# Side-chain replacements in an antibody Fv against a TUDOR domain protein

The target, an actinomycete hypervirulence associated TUDOR domain-containing protein: MTKKKPHKGDEVSWRSHGSETHGKVEREITERTEAAGRTVDASPDDPQYEVRSDRSGRTAVHRPDALREKKKH

The starting antibody Fv: VH: QVQLQESGPGLVKPSETLSLTCTVSGGKVRHGSWSWIRQPPGKGLEWIGYIRVDGITNYNPSLKSRVTISVDTAKNQFSLNLNSVTAADTAVYYCARLLRSIRPGDQRYYSLEVWGQGTPVTVSS VL: DIVMTQSPLSLPVTPGEPASMSCRSSQSLLVSDGTNVLDWYLQKPGQSPQLLIYLNSKRASGVSDRFSGSGSGTNFTLKISRVEAEDVGVYYCMQSLQSPITFGPGTKVDIK

Computed backbone of the complex, before any changes:
């Protein structure tokens, strides 16, 4: 079964420092990229996703299996 | 951890095609974006072009479309073809791996993060 | 094309002392988030170039904190806080804001 790919604008959550952070997907990263203050060694076979926290506005980069889709209405 | 090594003939006759390859180790060529740069003897650096991980190419207009950059995933290499060479194409040729920087508006800005050792090419009759 | 110039073209230095060099661009390299799309590369004698500083302020992996970039818009400075013998070589600035990517002519750093 293929895991659903995140898309820009998806509402997601992820763990940060032992707590759950909520936010939105900003972009897919599929090449070696400086993002969120670090070098992200992503590729088309191993994509990662830049996310932005709703609370702080700060960004992070995560693999899709670290992101949980938020259910709405 | 990615390492790059240029290879190809060191001597090319005027009007012929210069063909160089860059062998990638410590990574897969299909996972990166790659560039060629050259340096004439005793002179500065000139960017030739790059090929993105998605296959889109961008070439220096000064080379008047004589340039083709391509990827060979089976050999884990990328290559440079420069057609119709003259003495002005004599230089050390470098391959490099690109590092992308993301900025607002999804802009693409590249740095030349990892370089090969360079291969000298002389164009002489 | 964005033209890059550097000064001085030759910079004699003394080990243990600070050094600095300038890079200028014919157009602003500043983008909307306050970042300048300007890199610095060092080519040591007999070697290929290596990335030192990218986006005017970020040090590449393994690069000593003795190196720092400053400036904005069209005027940039690379500083070495304490020169070491291994810093000898030609320093190039480069812009990747617009195609074609262009380099400055280099500043050659030598020990006095």
């Amino acid at each position: 079964m293929t895991k659903k790919k995140p898309h820009k604008g998806d509402e997601v959550s992820w763990r940060s420092h032992g707590s759950e952070t909520h936010g939105k997907v900003e972009r897919e990263i599929t090449e070696r990229t400086e993002a969120a203050g670090r070098t992200v060694d992503a590729s088309p076979d191993d994509p990662q996703y830049e996310v932005r926290s709703d609370r702080s506005g700060r960004t992070a980069v995560h693999r899709p299996d670290a992101l949980r889709e938020k259910k709405k209405h | 951890q990615v390492q790059l090594q240029e290879s190809g003939p060191g001597l090319v006759k005027p009007s012929e095609t210069l063909s160089l390859t860059c062998t990638v180790s410590g990574g897969k060529v299909r996972h990166g974006s790659w560039s060629w740069i050259r340096q004439p003897p005793g002179k500065g650096l000139e960017w030739i072009g790059y090929i993105r991980v998605d296959g889109i190419t961008n070439y220096n207009p000064s080379l008047k479309s004589r340039v083709t950059i391509s990827v060979d995933t089976a050999k884990n290499q990328f290559s440079l073809n420069l057609n119709s060479v003259t003495a002005a194409d004599t230089a050390v040729y470098y391959c490099a791996r690109l590092l992308r920087s993301i900025r607002p508006g999804d802009q693409r800005y590249y740095s030349l993060e990892v370089w090969g050792q360079g291969t000298p090419v002389t164009v002489s009759s | 094309d964005i033209v890059m110039t550097q000064s001085p073209l030759s910079l004699p230095v003394t080990p243990g002392e600070p050094a600095s060099m300038s890079c200028r661009s014919s157009q602003s390299l500043l983008v909307s988030d306050g970042t300048n799309v300007l890199d610095w590369y060092l080519q040591k004698p007999g070697q290929s170039p290596q990335l030192l500083i990218y986006l005017n302020s970020k040090r590449a992996s393994g690069v000593s904190d003795r190196f720092s970039g400053s400036g904005s818009g069209t005027n940039f400075t690379l500083k070495i806080s304490r020169v070491e013998a291994e810093d000898v070589g030609v320093y190039y600035c480069m812009q990747s804001l617009q195609s074609p990517i262009t380099f400055g002519p280099g500043t050659k750093v030598d020990i006095k």

The site was highly charged, centred on the target's E31, R32, T33 and E34, with R27 and the loop at S43, P44 and D45 nearby. Antibody residues are marked HC (heavy chain) or LC (light chain) and numbered sequentially along each chain; unmarked residues belong to the target. All structures and changes in binding described here were computed, not measured. Each design was built from, and compared with, the best so far, called the working design.

## HC R100L + LC K58Q

This pair was predicted to strengthen binding and became the working design. In CDR-H3, HC L100 gave up the arginine's salt bridge to E31 but kept its packing against E31 and T33 and its backbone hydrogen bonds with R32 and E34. In CDR-L2, LC Q58 lost the lysine's packing and salt bridge with E34. Lost contacts do not explain a gain, but they suggest that these salt bridges were dispensable.

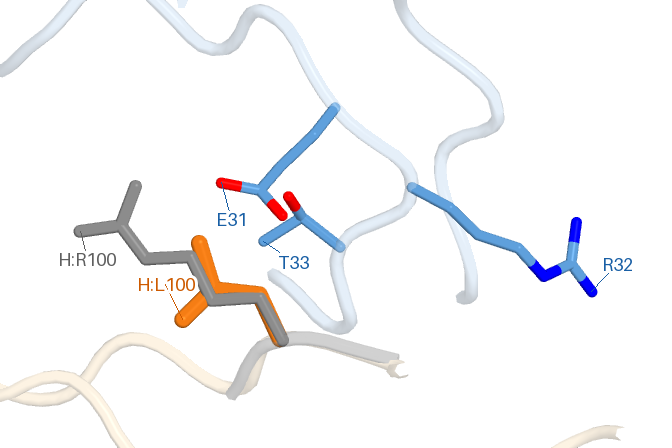
HC R100L beside E31, R32 and T33, with the old side chain gray, the new one orange and target residues blue. Each close-up shows one of several predicted models, with close polar atoms joined by dashes; the description keeps to bonds found in a majority of the models.

## HC V53F + HC R103S + HC D106K + LC Y54L

Together these replacements were predicted to weaken binding. HC F53, in CDR-H2, added T30 to the valine's contacts with E31 and P44, and LC L54, in the framework, still rested against E34. In CDR-H3, however, HC S103 lost the salt bridge to E34, and HC K106 traded one to R27 for a position near K8. Repulsion between the lysines may have contributed.

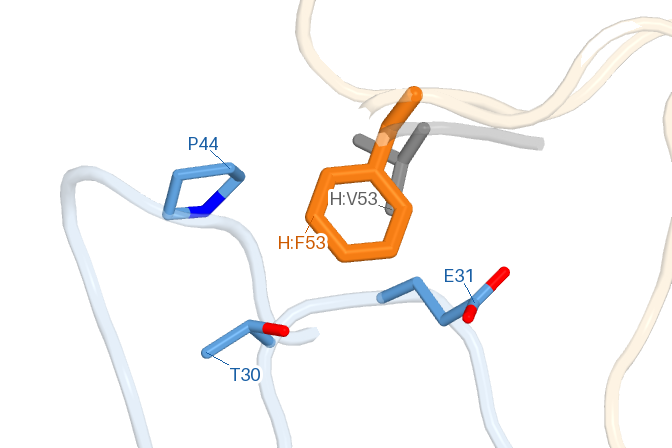
HC V53F with the target's T30, E31 and P44.

## HC R97E + HC Y109F

Binding was predicted to weaken with these CDR-H3 replacements. HC R97 had lain against R32 despite their like charges, whereas the glutamate only grazed R32 and formed no salt bridge. HC position 109 had no stable contact with either ring. The contacts leave the decline largely unexplained.

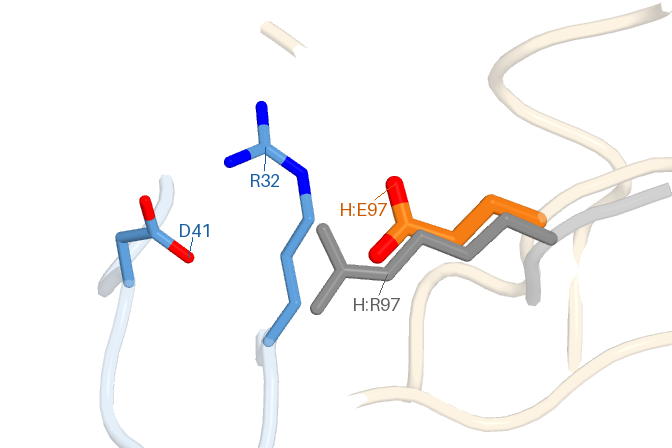
HC R97E with the target's R32 and D41.

## HC R30K + HC R108T

This design was predicted to weaken binding. In CDR-H1, HC K30 preserved the salt bridge to D45. In CDR-H3, the short, neutral HC T108 lost the arginine's bridge to E31, and the hydrogen bond from HC Y110 to E31 disappeared too. Poorer pairing with that carboxylate was a plausible cause.

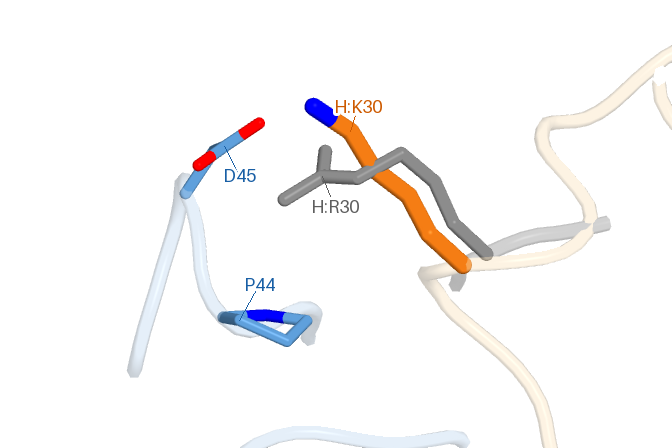
HC R30K with the target's P44 and D45.

## HC R30K + HC H31Y + HC R103F + HC E113D

The combination was predicted to weaken binding greatly, and no reliable complex emerged. The original residues had formed salt bridges from HC R30 to D45, HC R103 to E34 and HC E113 to R32, while HC H31 had nestled against S43, P44 and D45 and hydrogen-bonded to D45. With so much altered, no single replacement could be blamed.

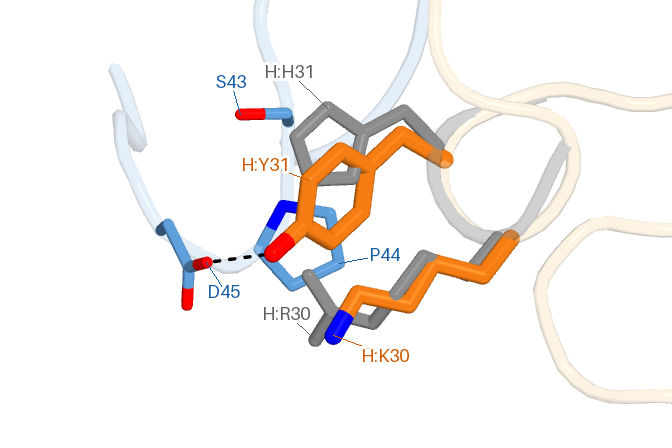
HC H31Y and HC R30K with the target's S43, P44 and D45.

## HC G32H + HC R103D

These replacements were predicted to strengthen binding and were carried forward. In CDR-H1, HC H32 packed against R32 where glycine had made no lasting contact, while HC R97 stopped doing so. HC D103 exchanged the salt bridge to E34 for a hydrogen bond to R27 involving the backbone. HC D106 also gained a salt bridge to K8, and LC Y54 a hydrogen bond to E34. A more acidic CDR-H3 may have suited K8 and R27, though the histidine could equally have helped.

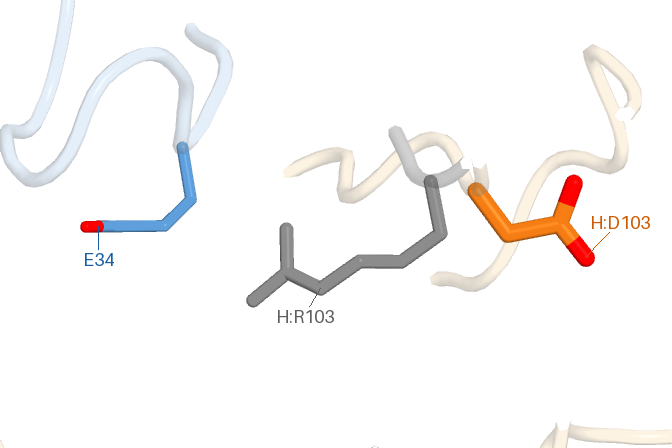
HC R103D with the target's E34.

## HC H32N + HC L100I + HC S101T + HC D103F

A large weakening of binding was predicted, with no dependable pose. The replacements removed the histidine beside R32 and the aspartate bonded to R27. They also put β-branched residues at HC 100, whose backbone had paired with the target, and HC 101, which had brushed E34. Branching near the backbone might have disturbed that pairing, but this was not tested separately.

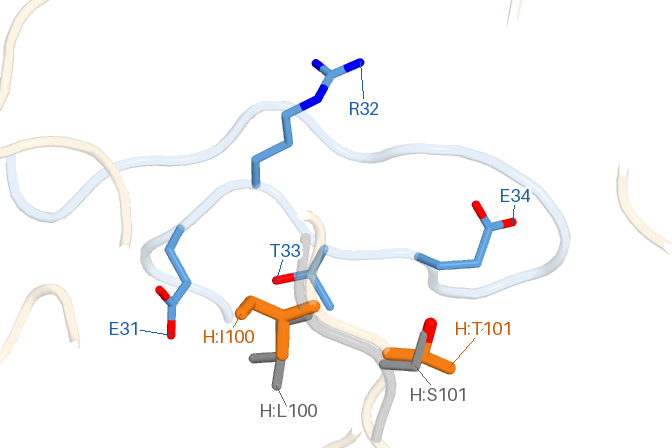
HC L100I and HC S101T with the target's E31, R32, T33 and E34.

## HC I56S + HC L100A + HC R108Y + LC P100S

This set was predicted to weaken binding. HC 56 and LC 100 had no steady target contact before or after. HC A100 kept the leucine's packing partners and backbone hydrogen bonds, which need no large side chain. HC Y108 merely skimmed E28 and E31, losing the salt bridge, and HC V53 no longer packed against P44. As with threonine, the result hinted that the charge at HC 108 mattered.

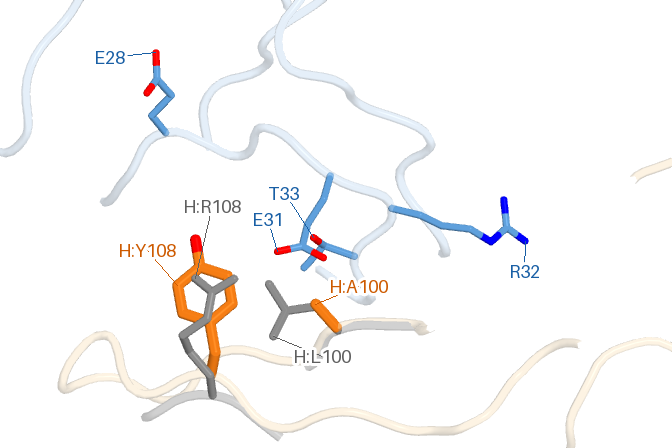
HC L100A and HC R108Y with the target's E28, E31, R32 and T33.

## HC R97E + HC Y109F + LC Y54L + LC Q58K

This design was predicted to strengthen binding and became the working design. HC E97 removed a positive charge near R32, though it hardly touched that residue, and HC F109 made no steady contact. LC L54 lost the tyrosine's hydrogen bond but still packed against E34, as did the restored LC K58. HC I102 lost its packing against T33.

The same HC pair had fared worse earlier. By now HC H32 lay against R32 and HC R97 no longer did, so the arginine may have become expendable. Alternatively, the LC replacements may have outweighed a cost.

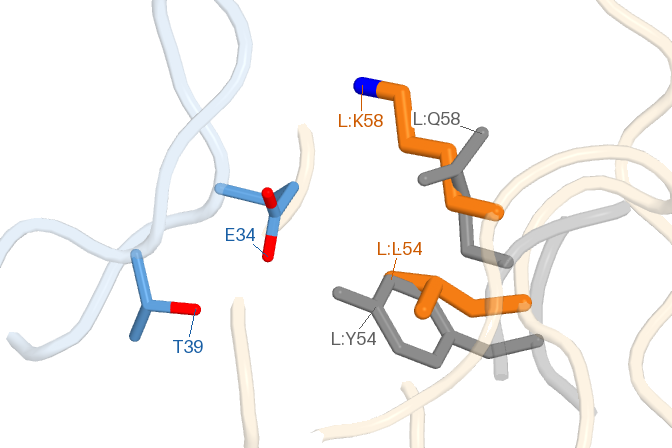
LC Y54L and LC Q58K with the target's E34 and T39.

## HC L98F + HC I102F + HC Y110T + LC L54G

These replacements were predicted to weaken binding sharply, and the complex could not be modelled with confidence. Larger rings replaced HC L98, at the edge of R32, and HC I102, against R27. Smaller residues replaced HC Y110, which had bonded to E31, and LC L54, beside E34. Crowding, lost contacts or both could have been responsible.

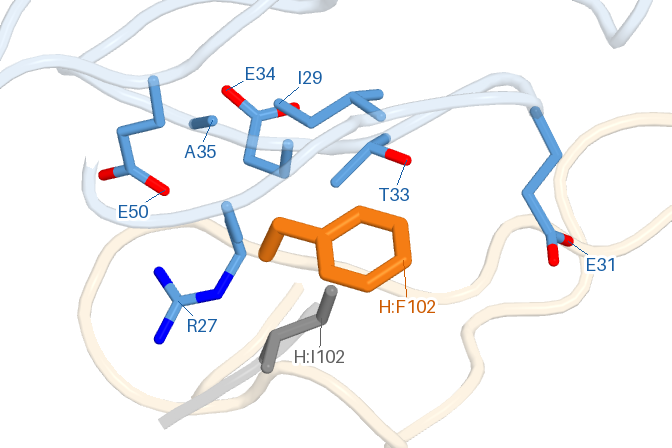
HC I102F laid onto the earlier design's pose, with the target's R27, I29, E31, T33, E34, A35 and E50.

## HC D103Y + HC P104Q

The pair was predicted to weaken binding. HC Y103 packed against R27 in place of the aspartate's hydrogen bond, and HC Q104 lost the proline's light touch on R27. HC I102 also came away from R27, and HC D106 lost its salt bridges to K8 and R27. Since proline restricts the backbone, its removal may have loosened this part of CDR-H3.

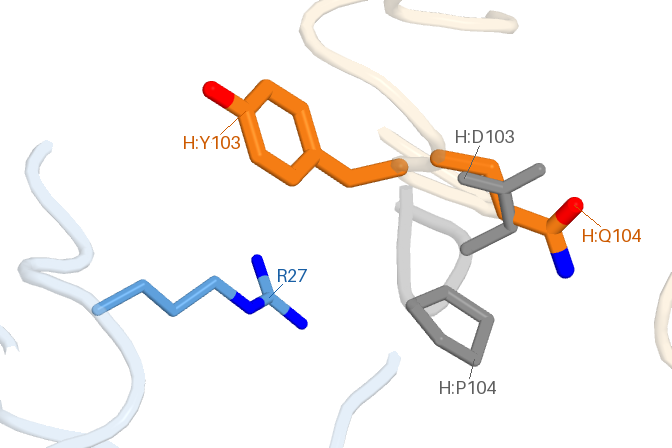
HC D103Y and HC P104Q with the target's R27.

## HC S33G + HC D106E

Here too, binding was predicted to weaken. HC G33, in CDR-H1, lacked the serine's hydrogen bond to E31. HC E106 still paired with K8 but no longer with R27, and HC D103 lost its bond to R27 as well. Keeping the charge did not preserve the contacts, perhaps because glutamate is longer.

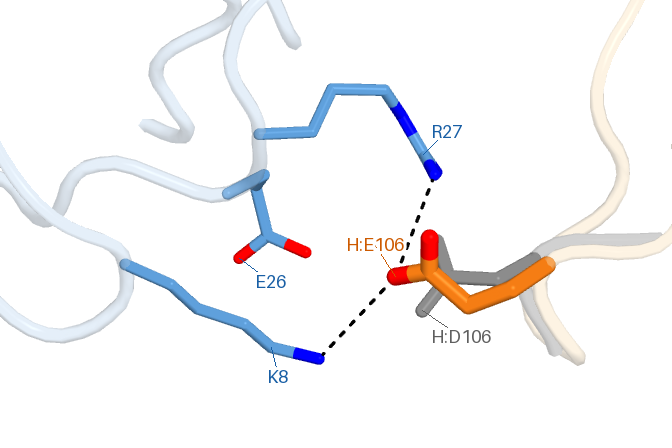
HC D106E with the target's K8, E26 and R27.

## HC R30Q + HC Y110L

This design was predicted to weaken binding substantially. Neutral HC Q30 lost the salt bridge to D45, and HC L110 lost both packing and hydrogen bonding with E31. LC K58 also left E34. New packing of HC L99 against E34 and HC I102 against T33 apparently could not make up for the lost polar contacts.

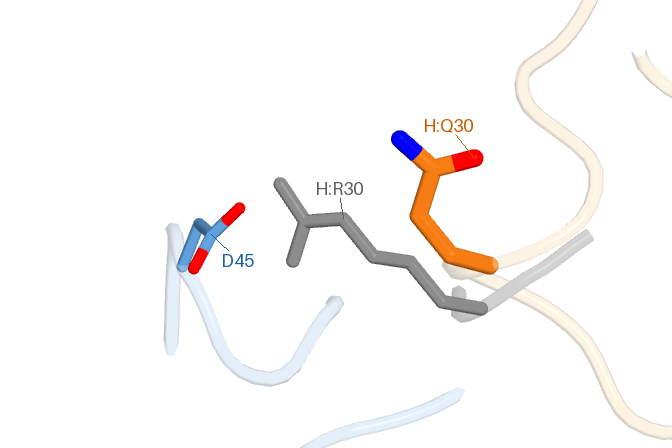
HC R30Q with the target's D45.

## HC P104Q + HC R108T

The prediction was for much weaker binding. Neither new residue held a contact with the target, so the bridge from HC 108 to E31 was gone. HC I102 and HC D103 also lost their hold on R27, and HC D106 its bridge to K8. Similar losses had accompanied HC P104Q before, supporting a role for the proline in shaping the loop.

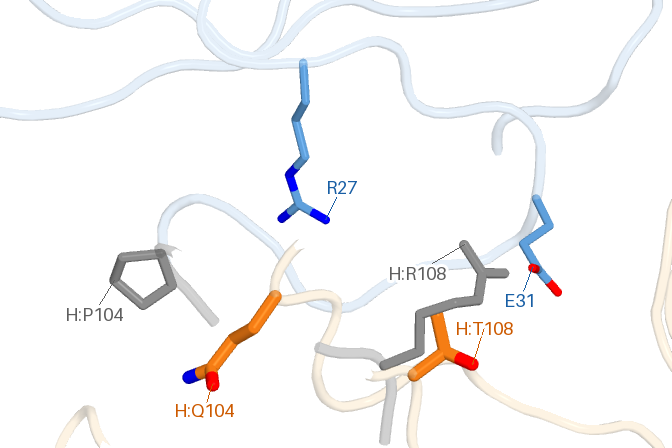
HC R108T and HC P104Q with the target's R27 and E31.

## HC I102V + HC Y110F

These conservative replacements were predicted to weaken binding. HC V102 still packed against R27, and HC L99 gained contact with E34. HC F110, lacking the hydroxyl, lost the hydrogen bond to E31 and scarcely reached it. The hydroxyl probably mattered, although the smaller valine may have shared the cost.

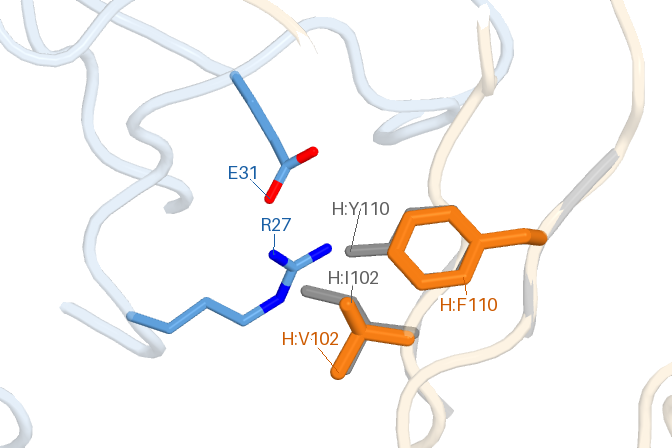
HC I102V and HC Y110F with the target's R27 and E31.

## HC R30H + HC D103V

This pair was predicted to weaken binding. HC H30, shorter than arginine and mostly uncharged, only brushed P44 and D45, without a salt bridge. HC V103 lost the hydrogen bond to R27. Added packing by HC L99 against E34 and HC I102 against T33 again seemed a poor exchange for polar contacts.

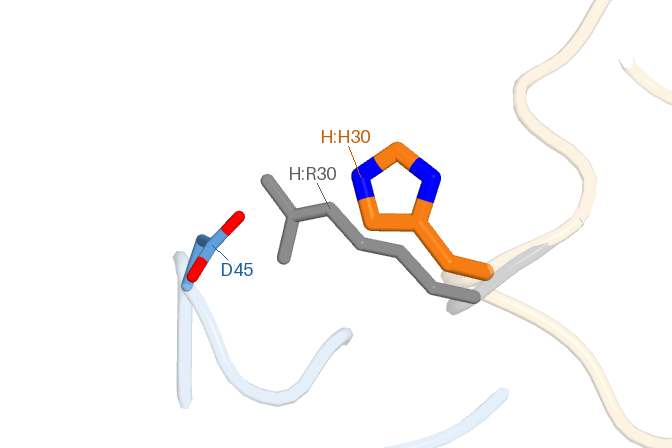
HC R30H with the target's D45.

## The final design

The best design was the one produced by HC R97E + HC Y109F + LC Y54L + LC Q58K. It differed from the start by HC G32H + HC R97E + HC R100L + HC R103D + HC Y109F + LC Y54L, with LC K58 restored. It was predicted to bind far more strongly than the starting Fv, through a confidently modelled interface.

Its sequence: VH: QVQLQESGPGLVKPSETLSLTCTVSGGKVRHHSWSWIRQPPGKGLEWIGYIRVDGITNYNPSLKSRVTISVDTAKNQFSLNLNSVTAADTAVYYCAELLLSIDPGDQRFYSLEVWGQGTPVTVSS VL: DIVMTQSPLSLPVTPGEPASMSCRSSQSLLVSDGTNVLDWYLQKPGQSPQLLILLNSKRASGVSDRFSGSGSGTNFTLKISRVEAEDVGVYYCMQSLQSPITFGPGTKVDIK

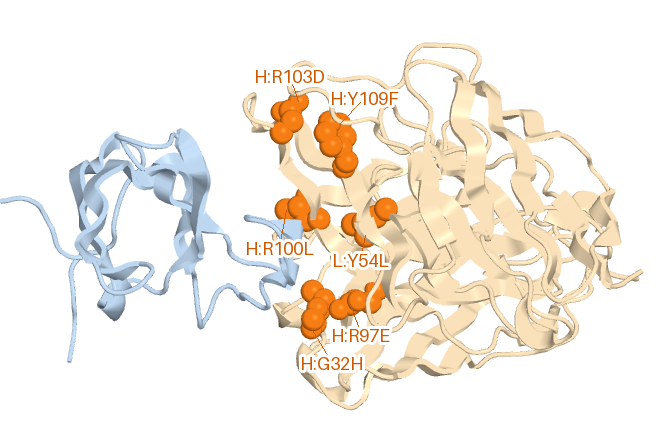
The final complex, with the target pale blue, the binder pale orange and side chains that differ from the start shown as orange spheres.

## What the predictions favored

Because replacements always came in groups, these preferences are inferences. At the centre, the predictions favored backbone pairing of HC L100 with R32 and E34, with HC L99 and HC L100 supplying nonpolar packing around T33. E31 was best served by the positive charge of HC R108 and the hydroxyls of HC S33 and HC Y110. R32 was met by the ring of HC H32 and the carboxylate of HC E113, and E34 by packing from LC L54 and LC K58.

On the flanks, D45 favored a long, positive side chain at HC 30, alongside hydrogen bonding from HC H31. K8 and R27 favored short acidic residues at HC 103 and HC 106, supported by aliphatic HC I102 and rigid HC P104.

The changes to avoid were removing the polar partners of E31 or D45, placing a positive charge near K8, and replacing the proline or aspartates facing R27. Bulkier or greasier side chains did not appear to substitute for those contacts.